# Nanobody edits against a heavy-metal-associated domain

The target is a heavy-metal-associated domain-containing protein from an unclassified Methanoregula.

Target sequence: MTEQERNKPEPGSAGTAAMKEIVINVGGMMCGHCIKRTEAALGRLPGVTRATVSLEKKQVAVVFDPSRSSPDDMKKAIVGAGYQYLGYTGEA

Starting nanobody, numbered sequentially like the target: QVQLVESGGGLVQAGGSLRLSCAASRSISSFLFIGWYRQAPGKQRELVADIISDGDTFYADSVKGRFTIARDNAKNTAYLQMNSLKPEDTAVYYCNARESLESDEELWGQGTQVTVSS

Modelled complex:
């Protein structure tokens, strides 16, 4: 008896299973309002569950469900918030 | 569960005004964001305006100077005051919010139709 099909989680059923993390380099973030605006912009994307902004490093670490959002979606969100997208690295 | 109830849409002549309301079932003062998207027939949904947790506001370029978003924490309600309406503002307007990144998914209202006649 094969139980895999009965035991597989539904797509999107566990927010942390299959999550990825990337670190995006972002220009133009100068203050604490930039932290909240960046968090809100990324939080509009489906499947984003964490966005950790470093004003010092000019980076944001994003934890996300790759079946619901992509790095290109994040680029659009950051640019739409008025900041510069300077690329990303895929961190696990 | 947080629920969003929209109201205030309707038919209005160009140059007129409408105020949309989005009432939440709990406090909205610390929401990551609360605001409105709109979608016209055959077009992609676009963000119109929002207010975020520190009180900062955003407006799409097409509505700047004409629309004002505000929140009334006593009533757990966000308002979108839409002045100087144009036929191009005709769309279904959706209230949209997210309480936090850590615990909640994005919330959507059912939409309210705004029709601006020339």
């Amino acid at each position: 008896m094969t139980e895999q099909e009965r035991n597989k989680p539904e797509p999107g059923s566990a927010g942390t299973a299959a999550m990825k993390e990337i670190v995006i380099n972002v220009g133009g973030m100068m203050c604490g309002h930039c932290i909240k605006r960046t968090e809100a912009a990324l939080g509009r994307l489906p499947g984003v569950t964490r966005a950790t902004v470093s004003l010092e490093k000019k980076q944001v670490a994003v934890v996300f469900d790759p079946s619901r959002s992509s790095p290109d979606d994040m680029k659009k969100a950051i640019v739409g918030a008025g900041y510069q997208y300077l690329g990303y690295t895929g961190e696990a | 569960q947080v629920q969003l109830v929209e109201s205030g849409g309707g038919l209005v002549q160009a140059g007129g005004s409408l105020r949309l309301s989005c009432a939440a079932s709990r406090s909205i003062s610390s929401f990551l964001f609360i605001g409105w998207y709109r979608q016209a027939p055959g077009k992609q949904r676009e963000l119109v305006a929002d207010i975020i947790s520190d009180g900062d506001t955003f407006y799409a370029d097409s509505v700047k100077g004409r629309f004002t978003i505000a929140r009334d924490n006593a009533k757990n309600t966000a308002y979108l005051q839409m002045n100087s309406l144009k036929p191009e503002d005709t769309a279904v307007y959706y209230c949209n919010a997210r309480e936090s990144l850590e615990s909640d998914e994005e919330l959507w209202g059912q939409g309210t139709q705004v029709t601006v006649s020339s």

Every structure and binding effect described here is a computed prediction, not a measurement.

## CDR1 and its neighbours

Problem: Would p.Phe33Ile strengthen the binder's grip on the target?

Solution: No, the predicted grip is far weaker, and the starting design remains the incumbent. The binder's Phe33, in CDR1, lies against Ala40, Gly43 and Arg44 on a target helix. With isoleucine, no reliable binding arrangement emerges. Small residues such as alanine and glycine leave a shallow surface, which a flat ring probably covers better than a branched chain.

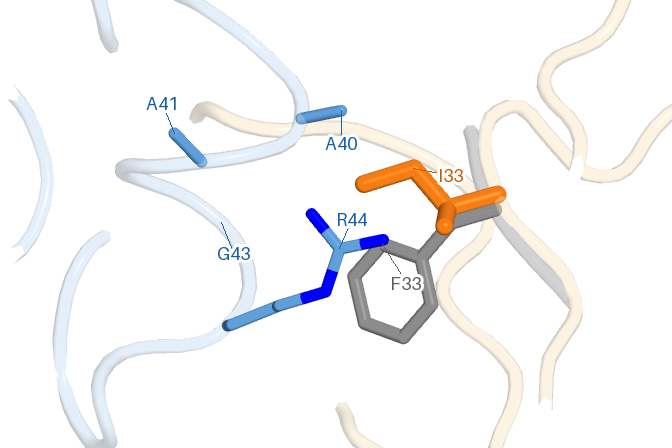
The p.Phe33Ile mutant is laid onto the earlier pose by target Ala40, Gly43 and Arg44, with the old side chain gray, the new one orange and target residues blue. These views use one predicted model apiece and draw its polar contacts as dashes; only those that persist from model to model count as bonds in the text.

Problem: How does the p.Leu32Phe/p.Thr57Gly mutant bind compared with the incumbent?

Solution: It is predicted to bind far more weakly and is set aside. The binder's Leu32 rests on target Glu39 and Ala40, while Thr57 in CDR2 only grazes target Arg37. The mutant's placement is uncertain. Phenylalanine might crowd the helix, or glycine might loosen CDR2; the pair cannot tell us which.

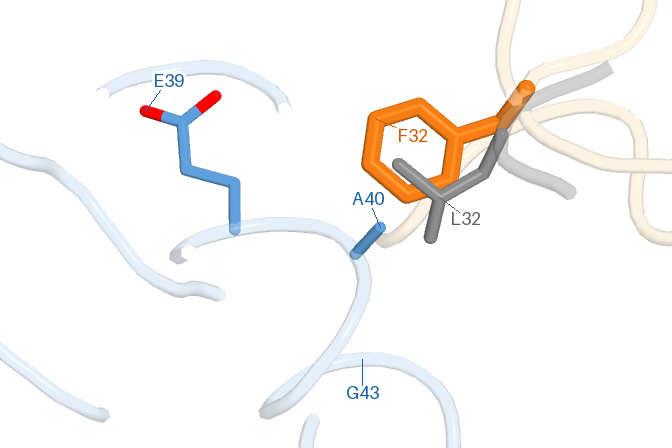
The p.Leu32Phe edit is shown with target Glu39, Ala40 and Gly43.

Problem: Does p.Phe33Asn/p.Arg98Asn cost us anything in binding?

Solution: Yes, much of the predicted binding is lost, so neither edit stays. Besides removing the CDR1 ring, this shortens the binder's Arg98, which reaches from CDR3 to hydrogen-bond with the backbone of target Gly43 and Val48. Asparagine may be too short for either job, though the complex is too uncertain to show it.

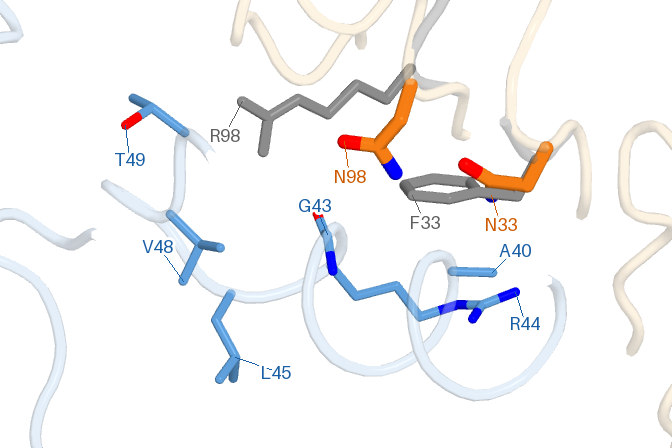
The p.Phe33Asn/p.Arg98Asn mutant is laid onto the earlier pose near target Ala40, Gly43, Arg44 and Val48.

## CDR2, CDR1 and the target helix

Problem: Would p.Asp54Thr tighten the binder's hold?

Solution: No, the modelled hold weakens, and the incumbent stands. Asp54 in CDR2 hydrogen-bonds to the target's His33 and leans on its Lys36. Threonine can also form hydrogen bonds, but it lacks the negative charge that plausibly suits these neighbours. Its own contacts cannot be established with confidence.

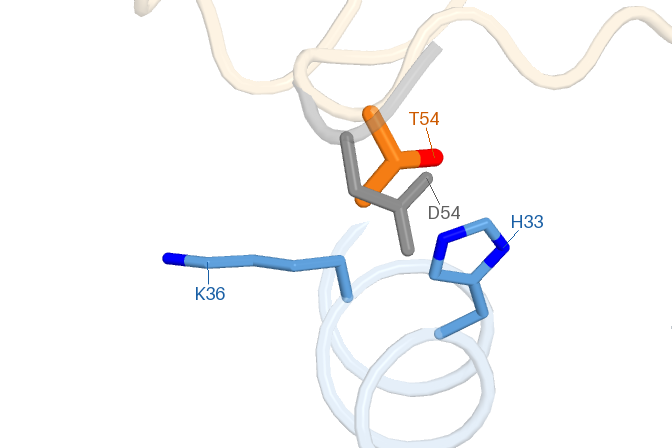
The p.Asp54Thr edit is shown with target His33 and Lys36.

Problem: How does p.Phe33Asp compare with the incumbent?

Solution: Its computed binding is far weaker, and the binder keeps Phe33. An acid near the target's Arg44 sounds attractive, yet the mutant finds no convincing fit. The ring also covers target Ala40 and Gly43, where a short, charged side chain would probably shed water for little return.

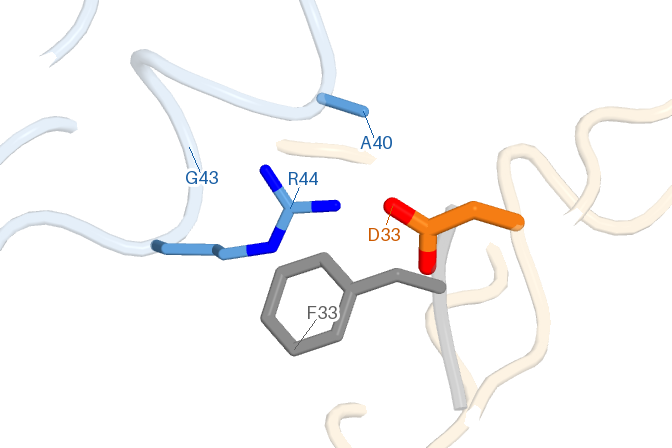
The p.Phe33Asp edit is shown with target Ala40, Gly43 and Arg44.

Problem: Is there a binding cost to p.Phe33Arg/p.Ile52Thr?

Solution: Yes, a large one is predicted, and the pair is dropped. The binder's Ile52, in CDR2, sits against target Lys36, Arg37 and Ala40. Threonine trims that side chain, while arginine replaces the CDR1 ring with a positive charge near target Arg44. Repulsion is plausible, but without a trustworthy complex or separate edits we cannot assign the loss.

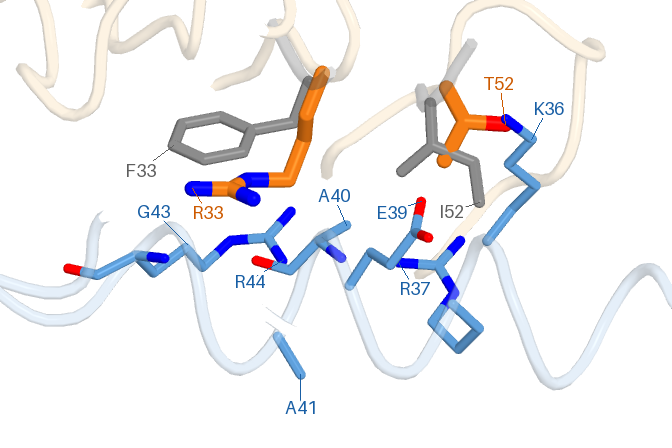
The p.Phe33Arg/p.Ile52Thr mutant is laid onto the earlier pose near target Lys36, Arg37, Ala40 and Arg44.

## Around the target's Arg44

Problem: Would p.Phe33Tyr/p.Arg98Lys strengthen the grip?

Solution: Yes, predicted binding improves, and this mutant becomes the incumbent. The binder's Tyr33 keeps a ring against target Ala40 and Arg44, though no longer Gly43. Lys98 retains the hydrogen bond to the backbone of target Gly43 and gives up the one to Val48.

Elsewhere, the binder's framework Tyr37 gains a hydrogen bond to target Arg44, while its Asp50 stops packing against that arginine. The binder's Asp56 gains contact with target His33 and a backbone hydrogen bond with Arg37. These conservative edits seem to let the interface settle differently, and neither can claim the credit alone.

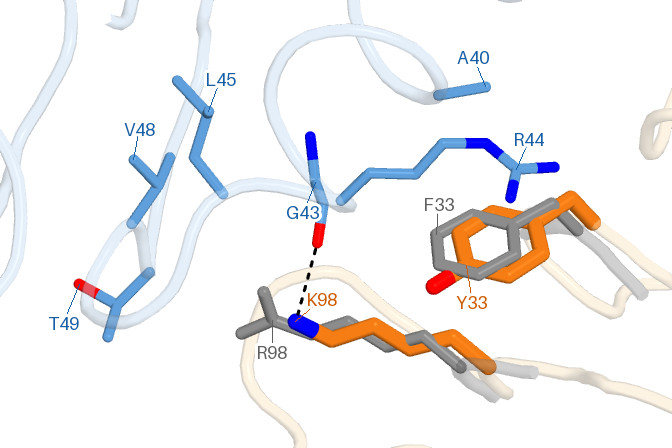
The p.Phe33Tyr/p.Arg98Lys edits are shown with target Ala40, Gly43, Arg44 and Val48.

Problem: How does p.Asn96Tyr bind relative to the incumbent?

Solution: It is expected to bind far more weakly, so Asn96 stays. This CDR3 residue only brushes target Arg44, and tyrosine leaves the docking unresolved. The binder's Tyr33, Tyr37, Leu47 and Asp50 already surround that arginine, so there is probably little room for another ring.

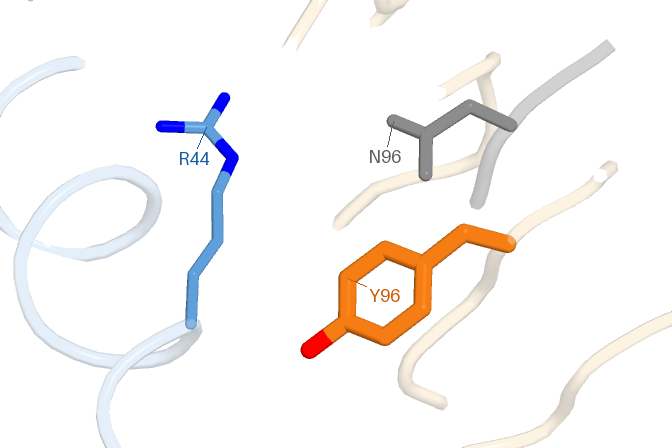
The p.Asn96Tyr edit is shown with target Arg44.

## The helix face, from His33 to Arg44

Problem: Does p.Asp54Ala/p.Asp56Glu cost us binding?

Solution: Yes, predicted binding falls, and both aspartates remain. The binder's Ala54 still touches target Lys36 but loses the hydrogen bond and packing with His33. Glu56 preserves the salt bridge and backbone hydrogen bond with target Arg37, yet it too leaves His33. Losing the histidine is a likely explanation, consistent with the earlier threonine at position 54, although these edits are not separated.

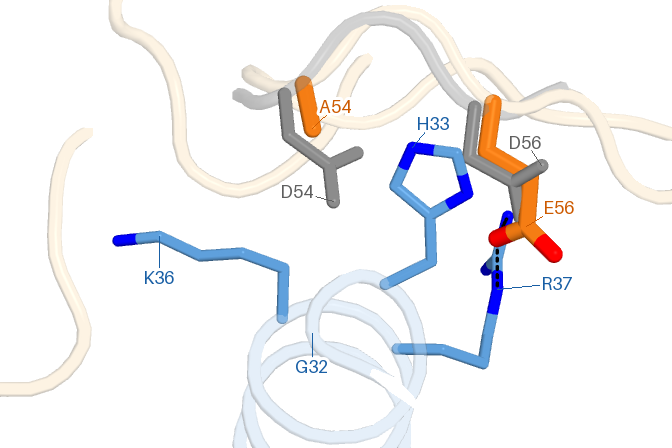
The p.Asp54Ala/p.Asp56Glu edits are shown with target His33, Lys36 and Arg37.

Problem: Would p.Ile52Trp/p.Glu102Thr give a firmer grip?

Solution: No, the computed grip is far weaker, and the incumbent holds. The binder's Ile52 now lies against target Lys36 and Arg37, whereas Glu102 in CDR3 scarcely meets target Thr49. The mutant cannot be placed reliably. Tryptophan may be too bulky beside the helix, but removing the glutamate could also matter.

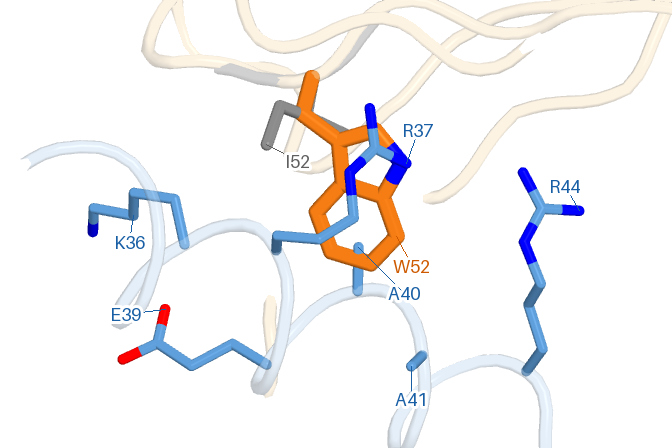
The mutant carrying p.Ile52Trp is laid onto the earlier pose near target Lys36, Arg37 and Ala40.

Problem: How does p.Tyr33Trp/p.Thr57Phe compare with the incumbent?

Solution: It binds far more weakly in the prediction and is discarded. The binder's Tyr33 covers target Ala40 and Arg44, and Thr57 is at the fringe of target Arg37. Both edits add bulk, and no dependable arrangement results. Being aromatic may not be enough at position 33, though the new phenylalanine could equally be responsible.

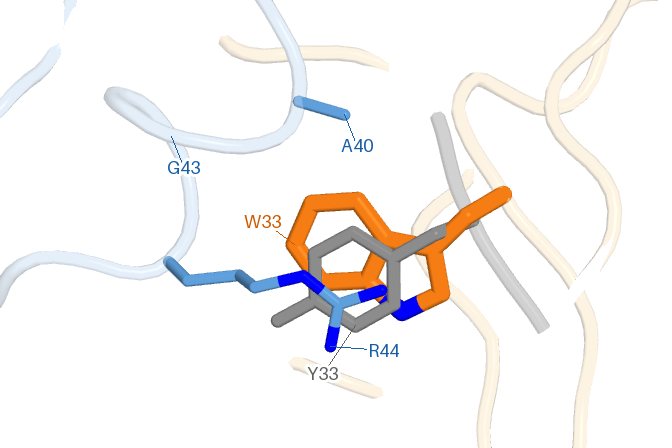
The p.Tyr33Trp edit is shown with target Ala40, Gly43 and Arg44.

Problem: Do we give up any binding with p.Ile52Thr?

Solution: No, predicted binding increases, and Thr52 joins the incumbent. Like isoleucine, it packs against target Lys36 and Arg37. The new contacts lie in CDR3: Lys98 now rests on target Gly43, and Leu101 extends to target Val48 and Thr49. A smaller, more polar side chain with the same branching may suit its charged neighbours and let the binder sit closer. This also suggests that arginine at position 33 was the trouble in the earlier pairing, although the background differed.

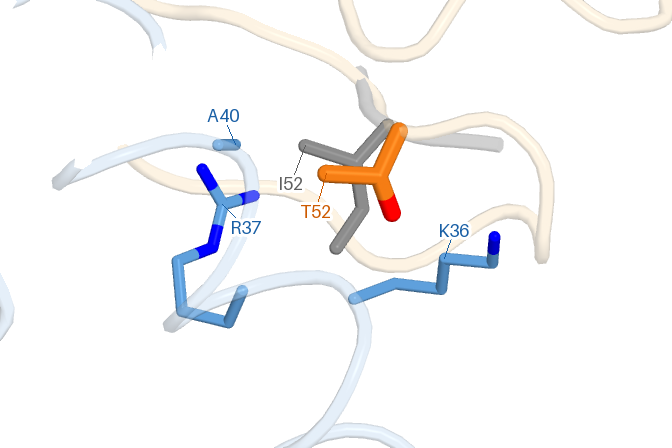
The p.Ile52Thr edit is shown with target Lys36, Arg37 and Ala40.

## CDR3 and the target strand

Problem: Would p.Thr52Ile/p.Leu101Ala strengthen binding?

Solution: No, modelled binding drops sharply, and the incumbent is unchanged. The binder's Thr52 touches target Lys36 and Arg37, while Leu101 spans target Glu39, Gly43 and Val48 through Ala51, between helix and strand. The mutant has no credible docking. The previous incumbent docked with Ile52 and differs from this mutant only at position 101, which points to the missing leucine.

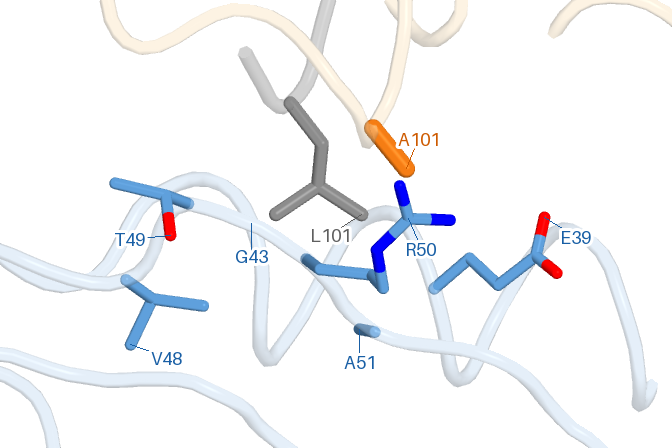
The p.Leu101Ala edit is shown with target Glu39, Gly43 and Val48 through Ala51.

Problem: How does p.Phe58Trp/p.Leu101Ile bind beside the incumbent?

Solution: It is predicted to bind more tightly and takes over as incumbent. In CDR2, Phe58 only skimmed target Arg37 and Gly80. Trp58 lies against that arginine and hydrogen-bonds to the Gly80 backbone, using a ring NH that phenylalanine lacks. The binder's Ile101 keeps the leucine's contacts except target Glu39, and Lys98 stops packing against target Gly43. The new contacts make tryptophan the tempting explanation, but neither edit is tested alone.

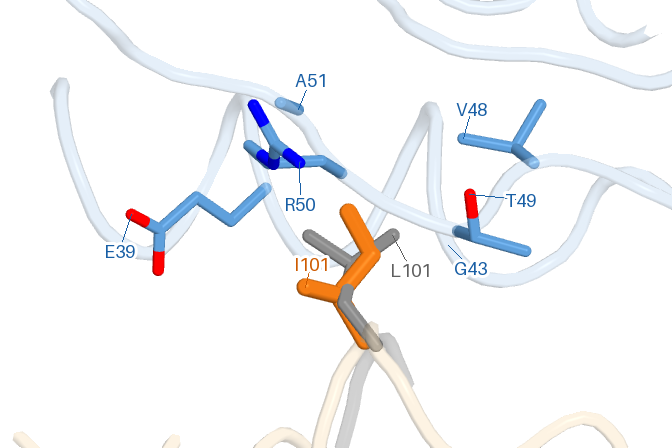
The p.Leu101Ile edit is shown with target Glu39, Gly43 and Val48 through Ala51.

Problem: Does p.Ile101Ala cost us anything?

Solution: Yes, the predicted loss is large, so Ile101 stays. Isoleucine covers target Gly43 and Val48 through Ala51, whereas alanine touches only Glu39. CDR3 appears to rearrange: Ser103 forms a backbone-to-backbone hydrogen bond with target Thr49, Asp104 packs against the same residue, and Lys98 regains its packing on target Gly43. The binder's Asn96 loses a hydrogen bond it had acquired with target Arg44. The added contacts apparently cannot replace a substantial hydrophobic side chain.

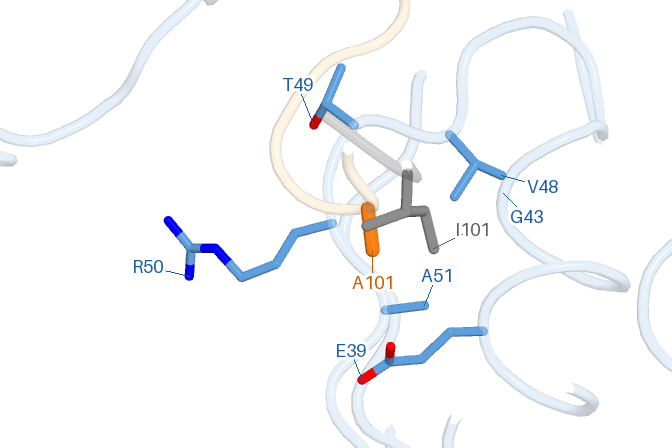
The p.Ile101Ala edit is shown with target Glu39, Gly43 and Val48 through Ala51.

## CDR2 beside the target's Lys36

Problem: Would p.Ser53Asp improve the grip?

Solution: No, the expected grip weakens, and serine is retained. The binder's Ser53 hardly reaches target Lys36, while aspartate packs against it and forms a salt bridge. Those contacts do not explain the loss. One possibility is that another charge beside the binder's Asp54 costs more than the bridge returns.

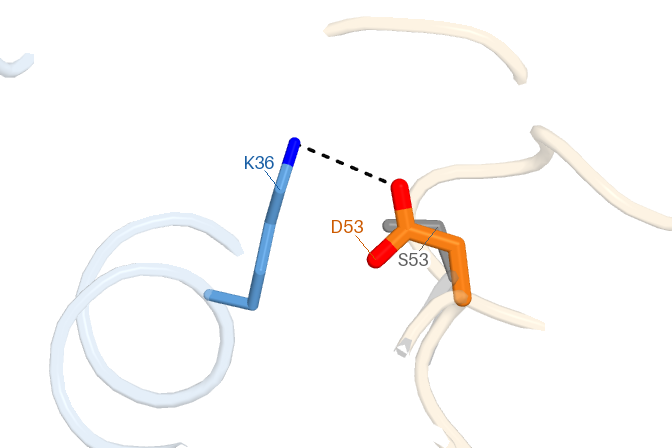
The p.Ser53Asp edit is shown with target Lys36.

Problem: How does p.Ser53Asn/p.Glu102Val bind compared with the incumbent?

Solution: Its predicted binding is far weaker, and neither edit is kept. The binder's Asn53 makes fuller contact with target Lys36 than serine does, and Val102, like glutamate, remains on the margin of target Thr49. Again the contacts offer no explanation. Asparagine is neutral, so added charge cannot account for both mutants at position 53; size or loop shape may matter, as may the lost glutamate.

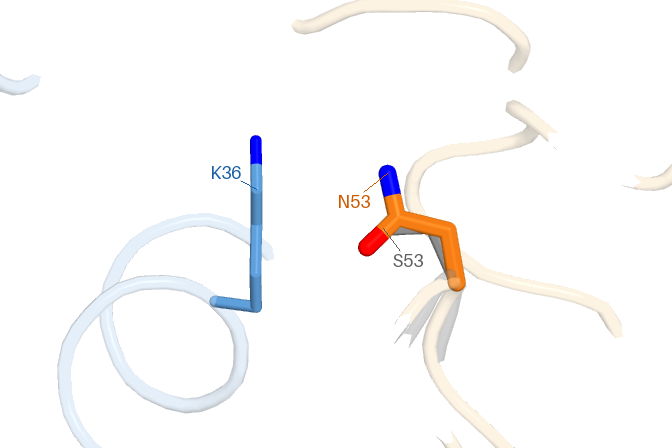
The p.Ser53Asn edit is shown with target Lys36.

## What the target wants from a binder

The best design carries p.Phe33Tyr/p.Ile52Thr/p.Phe58Trp/p.Arg98Lys/p.Leu101Ile. It is predicted to bind far better than the starting nanobody, with a confidently modelled interface.

Final sequence: QVQLVESGGGLVQAGGSLRLSCAASRSISSFLYIGWYRQAPGKQRELVADITSDGDTWYADSVKGRFTIARDNAKNTAYLQMNSLKPEDTAVYYCNAKESIESDEELWGQGTQVTVSS

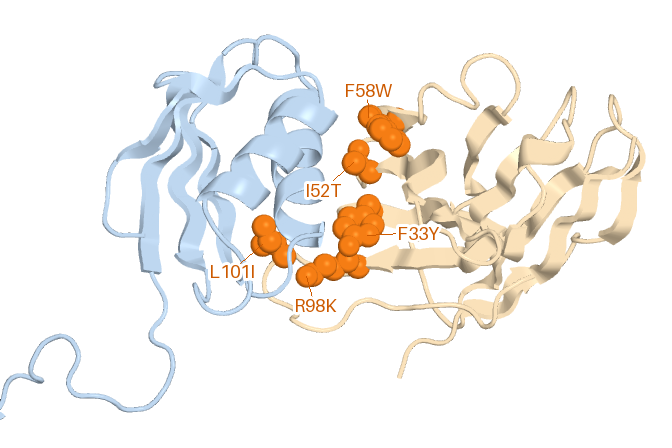
The whole final complex shows the target in pale blue and the binder in pale orange, with side chains that differ from the start as orange spheres.

The predictions favor a binder that meets the target's basic helix with acids: Asp50 for target Arg37 and Arg44, Asp54 for His33 and Lys36, and Asp56 for Arg37. The binder's Tyr37, Leu47 and Asn96 complete the surroundings of target Arg44.

They also favor closely fitted packing. Binder position 33 suits a phenylalanine or tyrosine ring over target Ala40 and Arg44, with Leu32 alongside. Position 52 suits a compact threonine, and position 101 needs a hydrophobic side chain such as leucine or isoleucine between helix and strand. The binder's Trp58 and Lys98 reach the target backbone at Gly80 and Gly43, though each arrived with a partner edit.

The computed results argue against removing the ring at binder position 33, shrinking 101 to alanine, replacing Asp54 or crowding 96. Added bulk at 32, 33, 52 and 57 is suspect, but only from paired edits. And as position 53 shows, a new salt bridge need not improve predicted binding.